Substitutions in a minibinder against a Helicobacter protein

The target is the organic solvent tolerance-like N-terminal domain-containing protein from Helicobacter.

Target sequence: MAGLLWSAPLKETLEVSADKFTANEKKRITIIEGNVHIKKMQDTLTANKVIIYTNAKRKPIKYEAIGAVKFHIVTQDGRQVNGHSDRLIYDAIKQEYRLLQNAVVNEVGKINSIKGEEIILSKERGYADVFGGKNKPAKFVFDMDDIQQEKQKEKQKAQKTPHSKKTHEAH

Starting binder: NNTTTIIVELDEDTEEIIEELEEEAEEAGIEEDEVTIEGNVTIKVSPNGVSGTNDVKKYLKIIILVLYLALLLLLFPEALS

Co-folded model of the target and the binder:
């Protein structure tokens, strides 16, 4: 009978591994430290340490990843995004991610990237806020070829109708 | 290596599982201010319960917080589009 549960259709899995997990109730923190690897489905995050902060009711209010933070995320539309920072903070109340110090977010397979001292990602805004440091301005790079490629596809349809000055010529 | 791994299989009833584990932790009378997991430990959490290579009842507080992590996890899809 136990074998039947292994064939059941599972929705999502989470795997968290590290050298050490410590929960301290007085400080209202849980520390995951040493070679931290977190994987949820295809999404991954690695760091030297992760801290979970809770309120008086033991509900999590904030997560913090510290040291060599790296992540890889597959979006619902199939885009792949990776990035890194020295530190990452997730505010569970505001549903905001903040990447701090040497923060970079890239789209895999394109030159699309965001780089700054601080990157704030918010579902509510739908956009990222990027801030530079004192001597390191914020930078954005976007692939203009994606926009040109869409325009070229529309142009190529028109060129298949030879010498067409009207939209309805066929040849 | 001496790596501790917590594996969670999420189901539609994950919040109910969290509530059941919180009740179990309270009934077990776990009063220590600090609980530690280290070494070669594997813990599995599923809708059928918690199992592992060690006595997992002493780790329930940490398991509950990892379950919360599974509910709140890293998803950036709209913010990065």

Every structure and every verdict on binding here is computed, and none has been measured.

1. How should the binder variant E38Y be ranked against the starting design, our baseline, in binding the target? Level with it, by prediction. The glutamate sits in a binder loop and rests against target K20, and tyrosine does the same. Either side chain can lie along the hydrocarbon stem of a lysine, so the negative charge appears dispensable here. The baseline keeps E38.

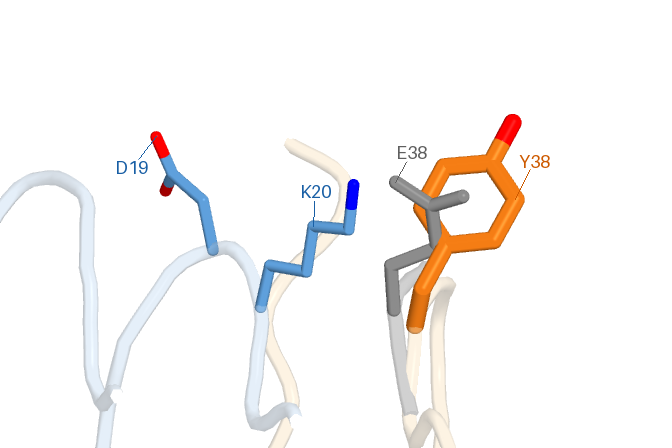
E38Y beside target D19 and K20, with the old side chain in gray, the new one in orange and target residues in blue. The close-ups each come from a single predicted structure, whose polar contacts are dashed; a bond that most other predictions lack is treated as absent in the text.

2. With T36S, is binding to the target tightened or loosened? Seemingly neither, in the model. On the binder's second strand, threonine leans on target K20, whereas serine, a methyl group smaller, hydrogen-bonds to target T22. Contacts also appear elsewhere, including a hydrogen bond from binder E34 to target N24, but they bring no net advantage and the baseline stands.

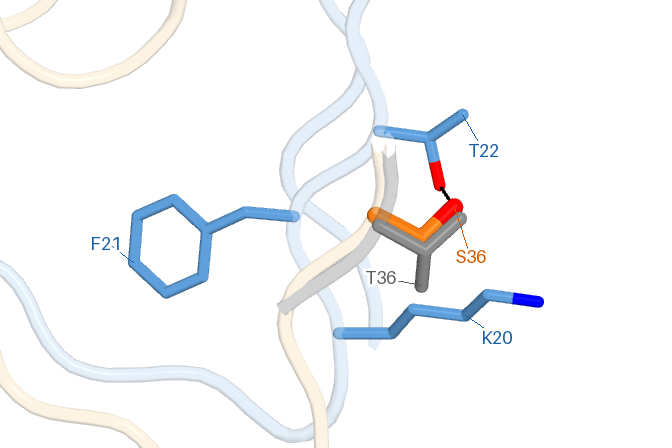
T36S with target K20, F21 and T22.

3. How would you characterise the impact of E38F+L74F on the bound state? Its predicted stability is essentially unaltered. Phenylalanine at loop position 38 keeps the contact with target K20, as tyrosine does. In the binder's second helix, L74 only grazes target Y97, while F74 lies against target K40. The extra aromatic surface earns nothing overall, and neither substitution is kept.

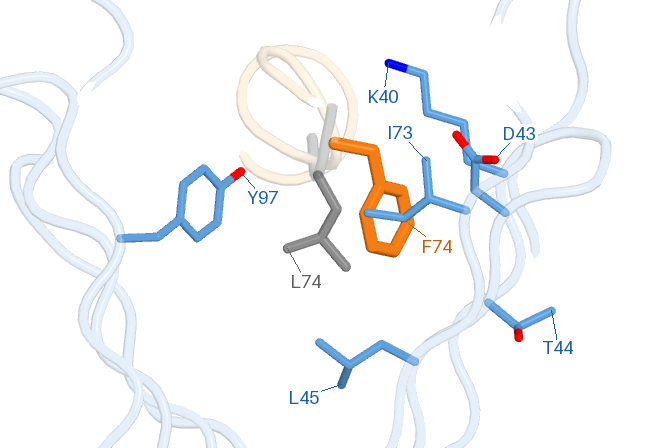
L74F among target K40, D43, L45, I73 and Y97.

4. Assuming the A79L variant were built, would it beat the baseline at binding the target? Probably not; they are predicted to be even. Alanine, late in the second helix, touches target L121, and the longer leucine also reaches target S122 and K123. Those added neighbours are polar and may offer a greasy side chain little reward. A79 stays.

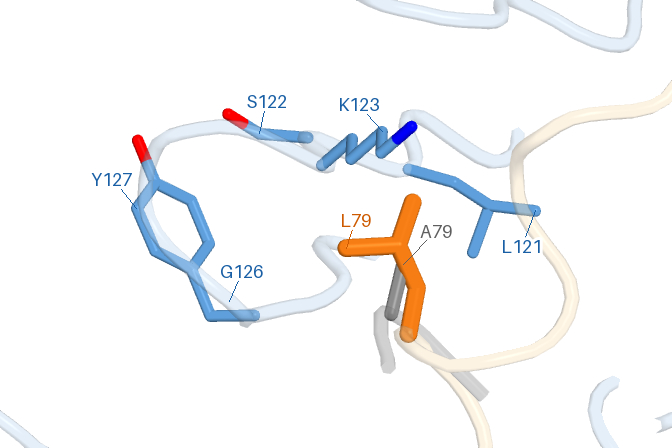
A79L near target L121, S122 and K123.

5. Judge the I6Y+T36Y variant: does binding to the target drop? Yes, predicted binding drops steeply. In the baseline, I6 on the first strand pairs its backbone with target V16 and sets its side chain against target F21, while binder T36 meets target K20. The variant cannot be placed reliably on the target, so its contacts are unknown. A bulky tyrosine may disturb the strand pairing, but either substitution could be responsible, and both are discarded.

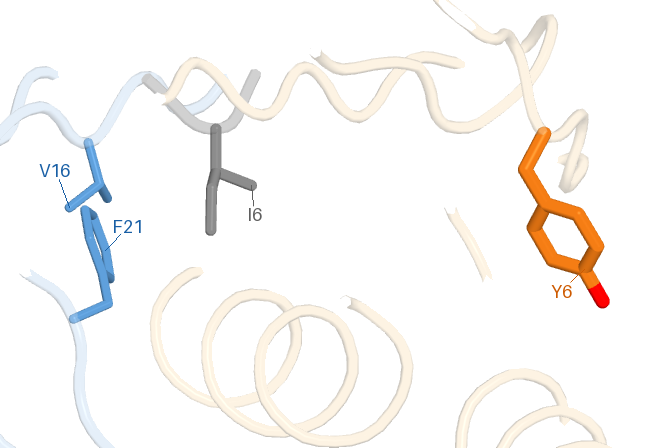
I6Y with target V16 and F21, the variant superimposed on the baseline's pose.

6. Where should D33K+I62L rank against the baseline in binding the target? Far below it, by prediction. Binder D33, in a loop, makes a backbone hydrogen bond to target E25 and a salt bridge to target K26. Binder I62, in the second helix, lies over target F21, T22 and A23. No trustworthy arrangement emerges for the variant. Lysine might repel target K26, and leucine's different branching might fit poorly, but the trial cannot separate these ideas. Neither substitution is adopted.

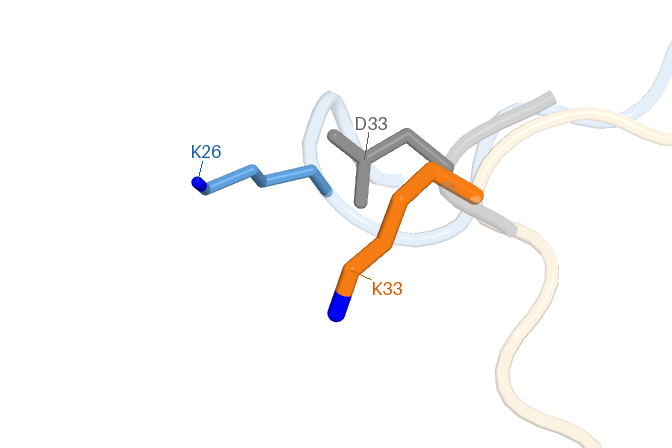
D33K next to target K26.

7. Does V8I+K44Y tighten or loosen binding to the target? Neither, by the look of the prediction. Isoleucine at position 8 preserves both valine's backbone pairing and its side-chain contact with target L14, as suits another beta-branched residue in a strand. Position 44, on the third strand, has no lasting contact with the target as lysine or tyrosine. Binder V66 gains a contact with target V16, but the baseline is unchanged.

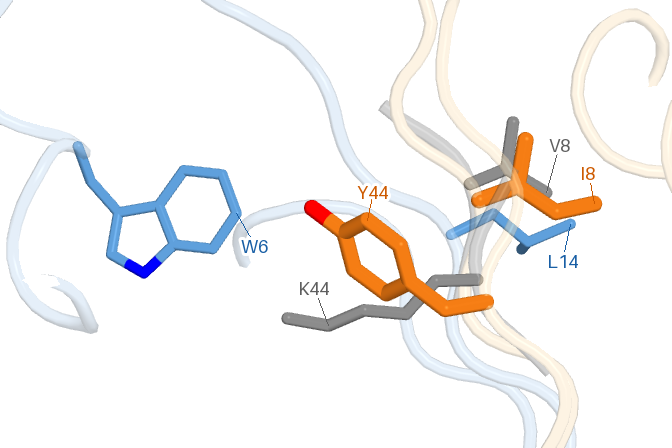
V8I+K44Y, shown with target W6 and L14.

8. What impact does F76V have on the bound state? It is computed to be about as stable as before. From the second helix, F76 nestles among target F71, I73, Y97 and L121, whereas the small valine merely brushes target Y97 and K123. Binder L74 picks up a backbone hydrogen bond to target Y97. The contacts do not readily explain why losing so much hydrophobic packing costs so little. F76 remains.

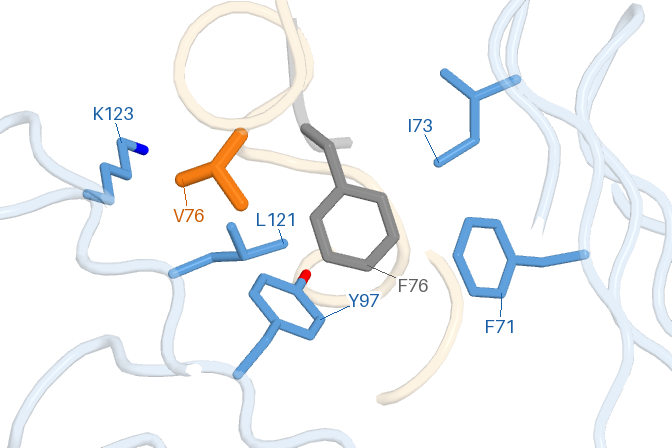
F76V among target F71, I73, Y97, L121 and K123.

9. If T36Q were built, would it outdo the baseline at binding the target? Probably not; a tie is expected. Glutamine keeps threonine's contact with target K20 and extends to target T22, and binder L75 now meets target K123. With threonine, serine and glutamine all ranking alike, this strand position seems indifferent among these uncharged polar side chains. T36 is retained.

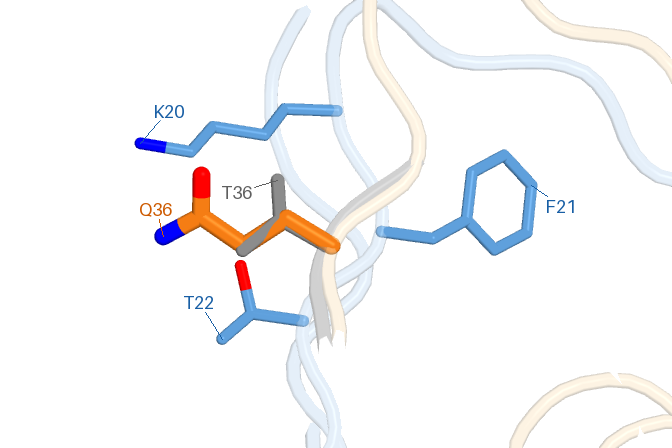
T36Q alongside target K20, F21 and T22.

10. Consider V8L+A79Q: does binding to the target drop? Yes, it is predicted to drop. Leucine at position 8 holds the same backbone and side-chain contacts with target L14. Glutamine at 79 gives up alanine's contact with target L121, hydrogen-bonds to the backbone of target S122 and K123, and touches target K123 and G126. Leucine may suit the strand less than a beta-branched residue, or the new hydrogen bonds may not repay the cost of shedding water. Neither substitution is tested alone, and neither is kept.

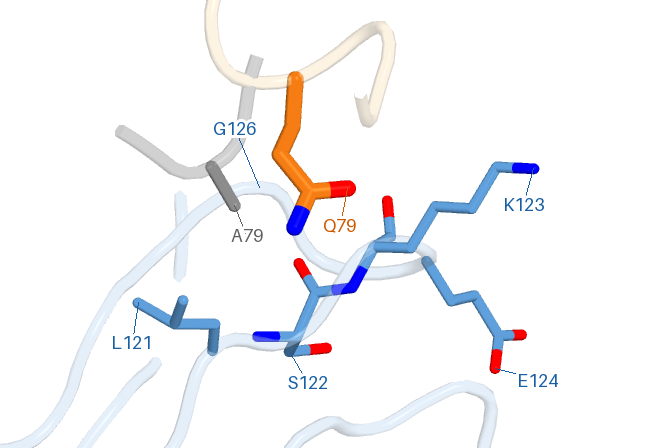
A79Q with target L121, S122, K123 and G126.

11. How should F76W be ranked against the baseline in binding the target? About level, in the prediction. Tryptophan shares phenylalanine's contacts with target F71, I73 and Y97, exchanges target L121 for L88, and adds a backbone hydrogen bond to target Y97. This hydrophobic patch apparently has room for a larger ring, yet from valine to tryptophan, size makes little difference. The baseline keeps F76.

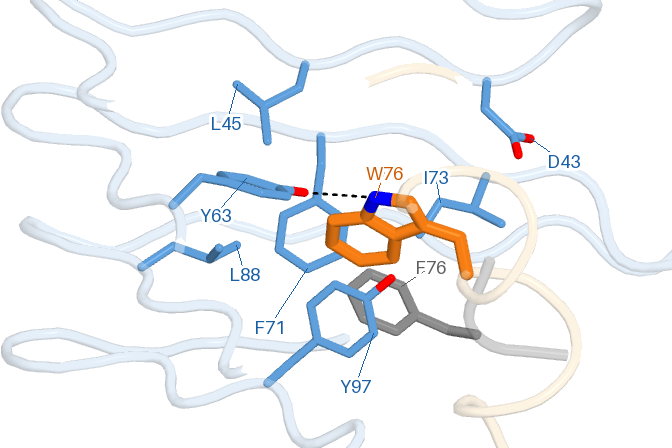
F76W surrounded by target F71, I73, L88 and Y97.

12. With F76W+P77L, is binding tightened or loosened? Seemingly neither, as modelled. W76 again sits among target F71, I73, L88 and Y97. Next along the helix, proline only skims target T75, while leucine settles against target I73, and binder L80 loses touch with target V81. Since F76W alone is also neutral, leucine at 77 appears to add little. The pair is set aside.

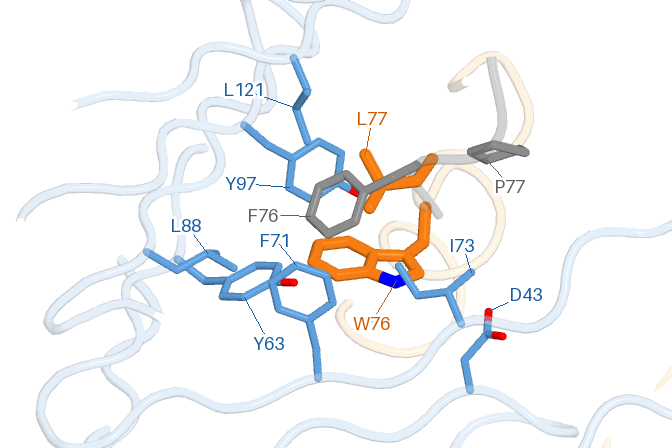
F76W+P77L with target F71, I73, L88 and Y97, the old binder superimposed on the new pose.

13. How would you describe the effect of E32I on the bound state? It is strongly destabilised in the prediction. This loop residue makes only glancing contact with target E25, whether as glutamate or isoleucine, and binder K61 and V66 even gain contacts with target E25 and V16, respectively. The interface does not explain the loss. Perhaps a branched hydrophobic residue suits the loop itself poorly. E32 stays.

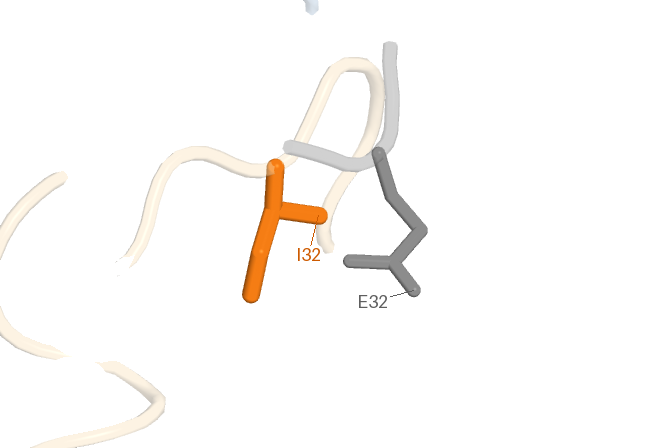
E32I, with no target residue near enough to be drawn.

14. Assuming L65Q were built, would it beat the baseline at binding the target? Most likely yes, the prediction says. Both leucine and glutamine reach from the second helix to target T30, and an amide may be more at home than a hydrocarbon beside that polar residue. Binder E34 also gains a hydrogen bond to target N24, but the same bond appears with T36S to no benefit, so the contacts leave the cause uncertain. L65Q enters the baseline.

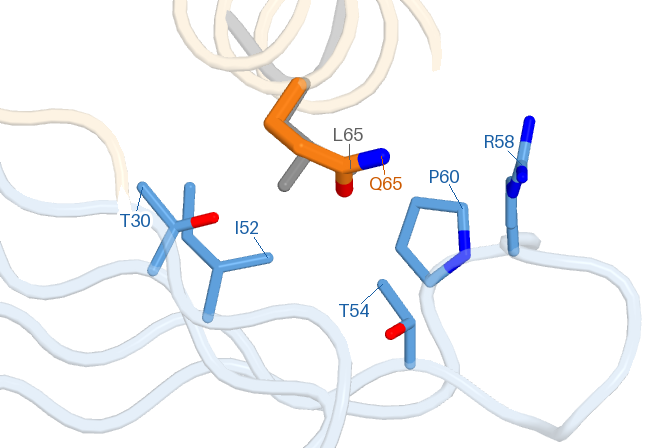
L65Q near target T30, I52, T54, R58 and P60.

15. Judge P77R, added to L65Q: does binding to the target drop? No, predicted binding climbs. Where proline hardly reaches target T75, arginine forms a salt bridge with target D43, lies along target I73, V74 and T75, and hydrogen-bonds to the backbone of target V74. Elsewhere, contacts shift around the binder's first strand, and binder Y68 lets go of target K59. Leucine at 77 brings no gain in trial 12, on a different background, which suggests that arginine's reach and charged tip matter more than the removal of proline. P77R is carried forward.

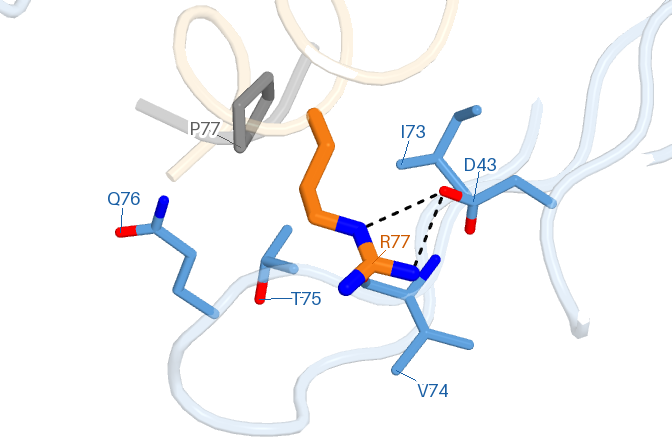
P77R with target D43, I73, V74 and T75.

16. How should K61N rank against this baseline in binding the target? Below it, by prediction. K61, in the second helix, forms a salt bridge with target E25. The shorter, neutral asparagine hydrogen-bonds to that glutamate instead and touches target R58. Other contacts come and go: binder E22 gains a salt bridge to target K59, for example, and binder E34 loses its hydrogen bond to target N24. Losing the charge pair at 61 is a plausible cause, and K61 is retained.

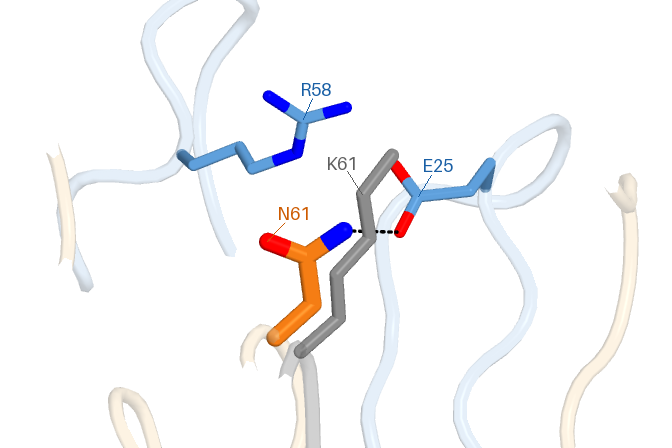
K61N with target E25 and R58.

17. With A25L+L72F, is binding to the target tightened or loosened? Tightened, by the look of the model. In the second helix, L72 contacts target Y63, Y90 and Y97. Phenylalanine keeps these, along with a backbone hydrogen bond to target Y97, and also reaches target L45 and L88. In the first helix, A25 has no steady partner and L25 just brushes target R58, which gains a salt bridge from binder E22 and a hydrogen bond to its backbone from binder Q65. Fuller packing of the tyrosine-rich pocket is a reasonable inference, but neither substitution can be credited alone. Both join the baseline.

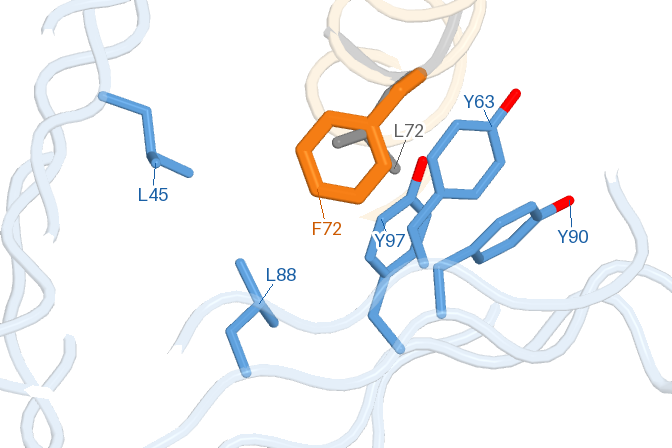
L72F among target L45, Y63, L88, Y90 and Y97.

18. How would you characterise the impact of E9N on the bound state? It is predicted to be greatly destabilised. E9, on the first strand, has only faint contact with target K11, E12 and T13, and asparagine makes no consistent contact at all. A lost attraction to target K11, or asparagine's low preference for strands, could contribute, but such slight contacts do not account for so large a fall. E9 is kept.

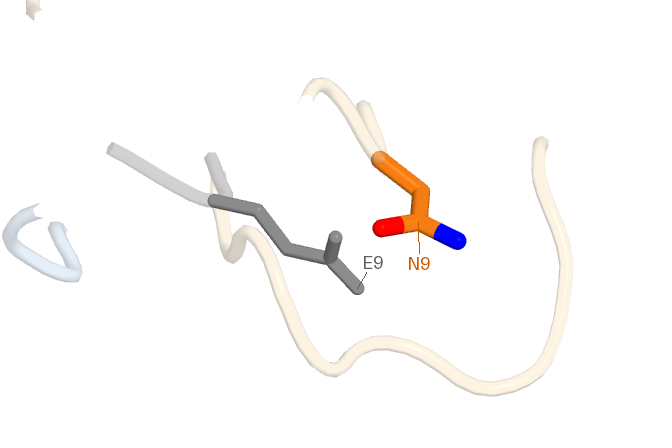
E9N, with the old binder superimposed on the new pose and no target residue close enough to be drawn.

The best design overall is that of trial 17, which carries A25L+L65Q+L72F+P77R. It is predicted to bind far better than the starting design, and its interface is modelled with confidence.

Final binder: NNTTTIIVELDEDTEEIIEELEEELEEAGIEEDEVTIEGNVTIKVSPNGVSGTNDVKKYLKIIIQVLYLALFLLLFREALS

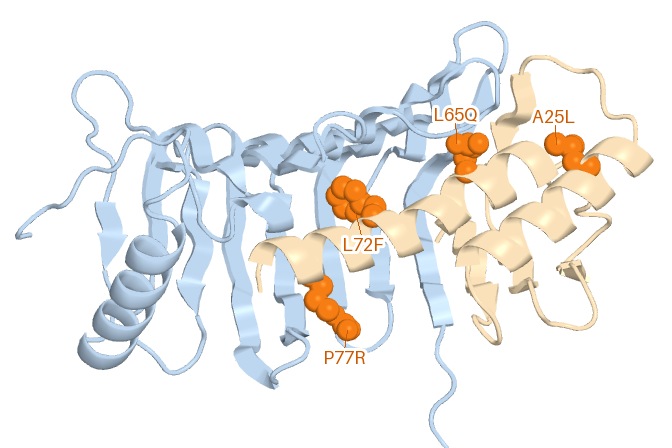
The whole final complex, with the target in pale blue, the binder in pale orange and the side chains that differ from the start as orange spheres.

The predictions favor a binder that pairs strands with this target and lays a helix across its hydrophobic surface. Binder T4, I6, V8 and L10 make backbone hydrogen bonds to target A18, V16, L14 and E12, while binder D33, V35 and I37 do so with target E25, A23 and F21. Valine and isoleucine serve equally at binder position 8. Along the second helix, I62, V66, L69, F72, F76 and L80 supply much of the hydrophobic contact, although position 76 accepts both smaller and larger hydrophobic side chains. Phenylalanine at 72, among the target's tyrosines, is favored in combination with leucine at 25.

Around that core, the predictions favor polar side chains matched to their neighbours: lysine at 61 for target E25, glutamine at 65 beside target T30 and the backbone of target R58, and arginine at 77 along target I73 to T75. That arginine's salt bridge to target D43 is absent from the final model, while its hydrogen bond to the backbone of target V74 persists. The bulkier hydrophobic residues tried at binder positions 38, 74 and 79 bring no predicted gain.

The substitutions to avoid, on these predictions, are K61N, E9N and E32I, the last two being very costly despite scarcely meeting the target. The pairs I6Y+T36Y, D33K+I62L and, less severely, V8L+A79Q are also disfavored, with the responsible member of each unresolved.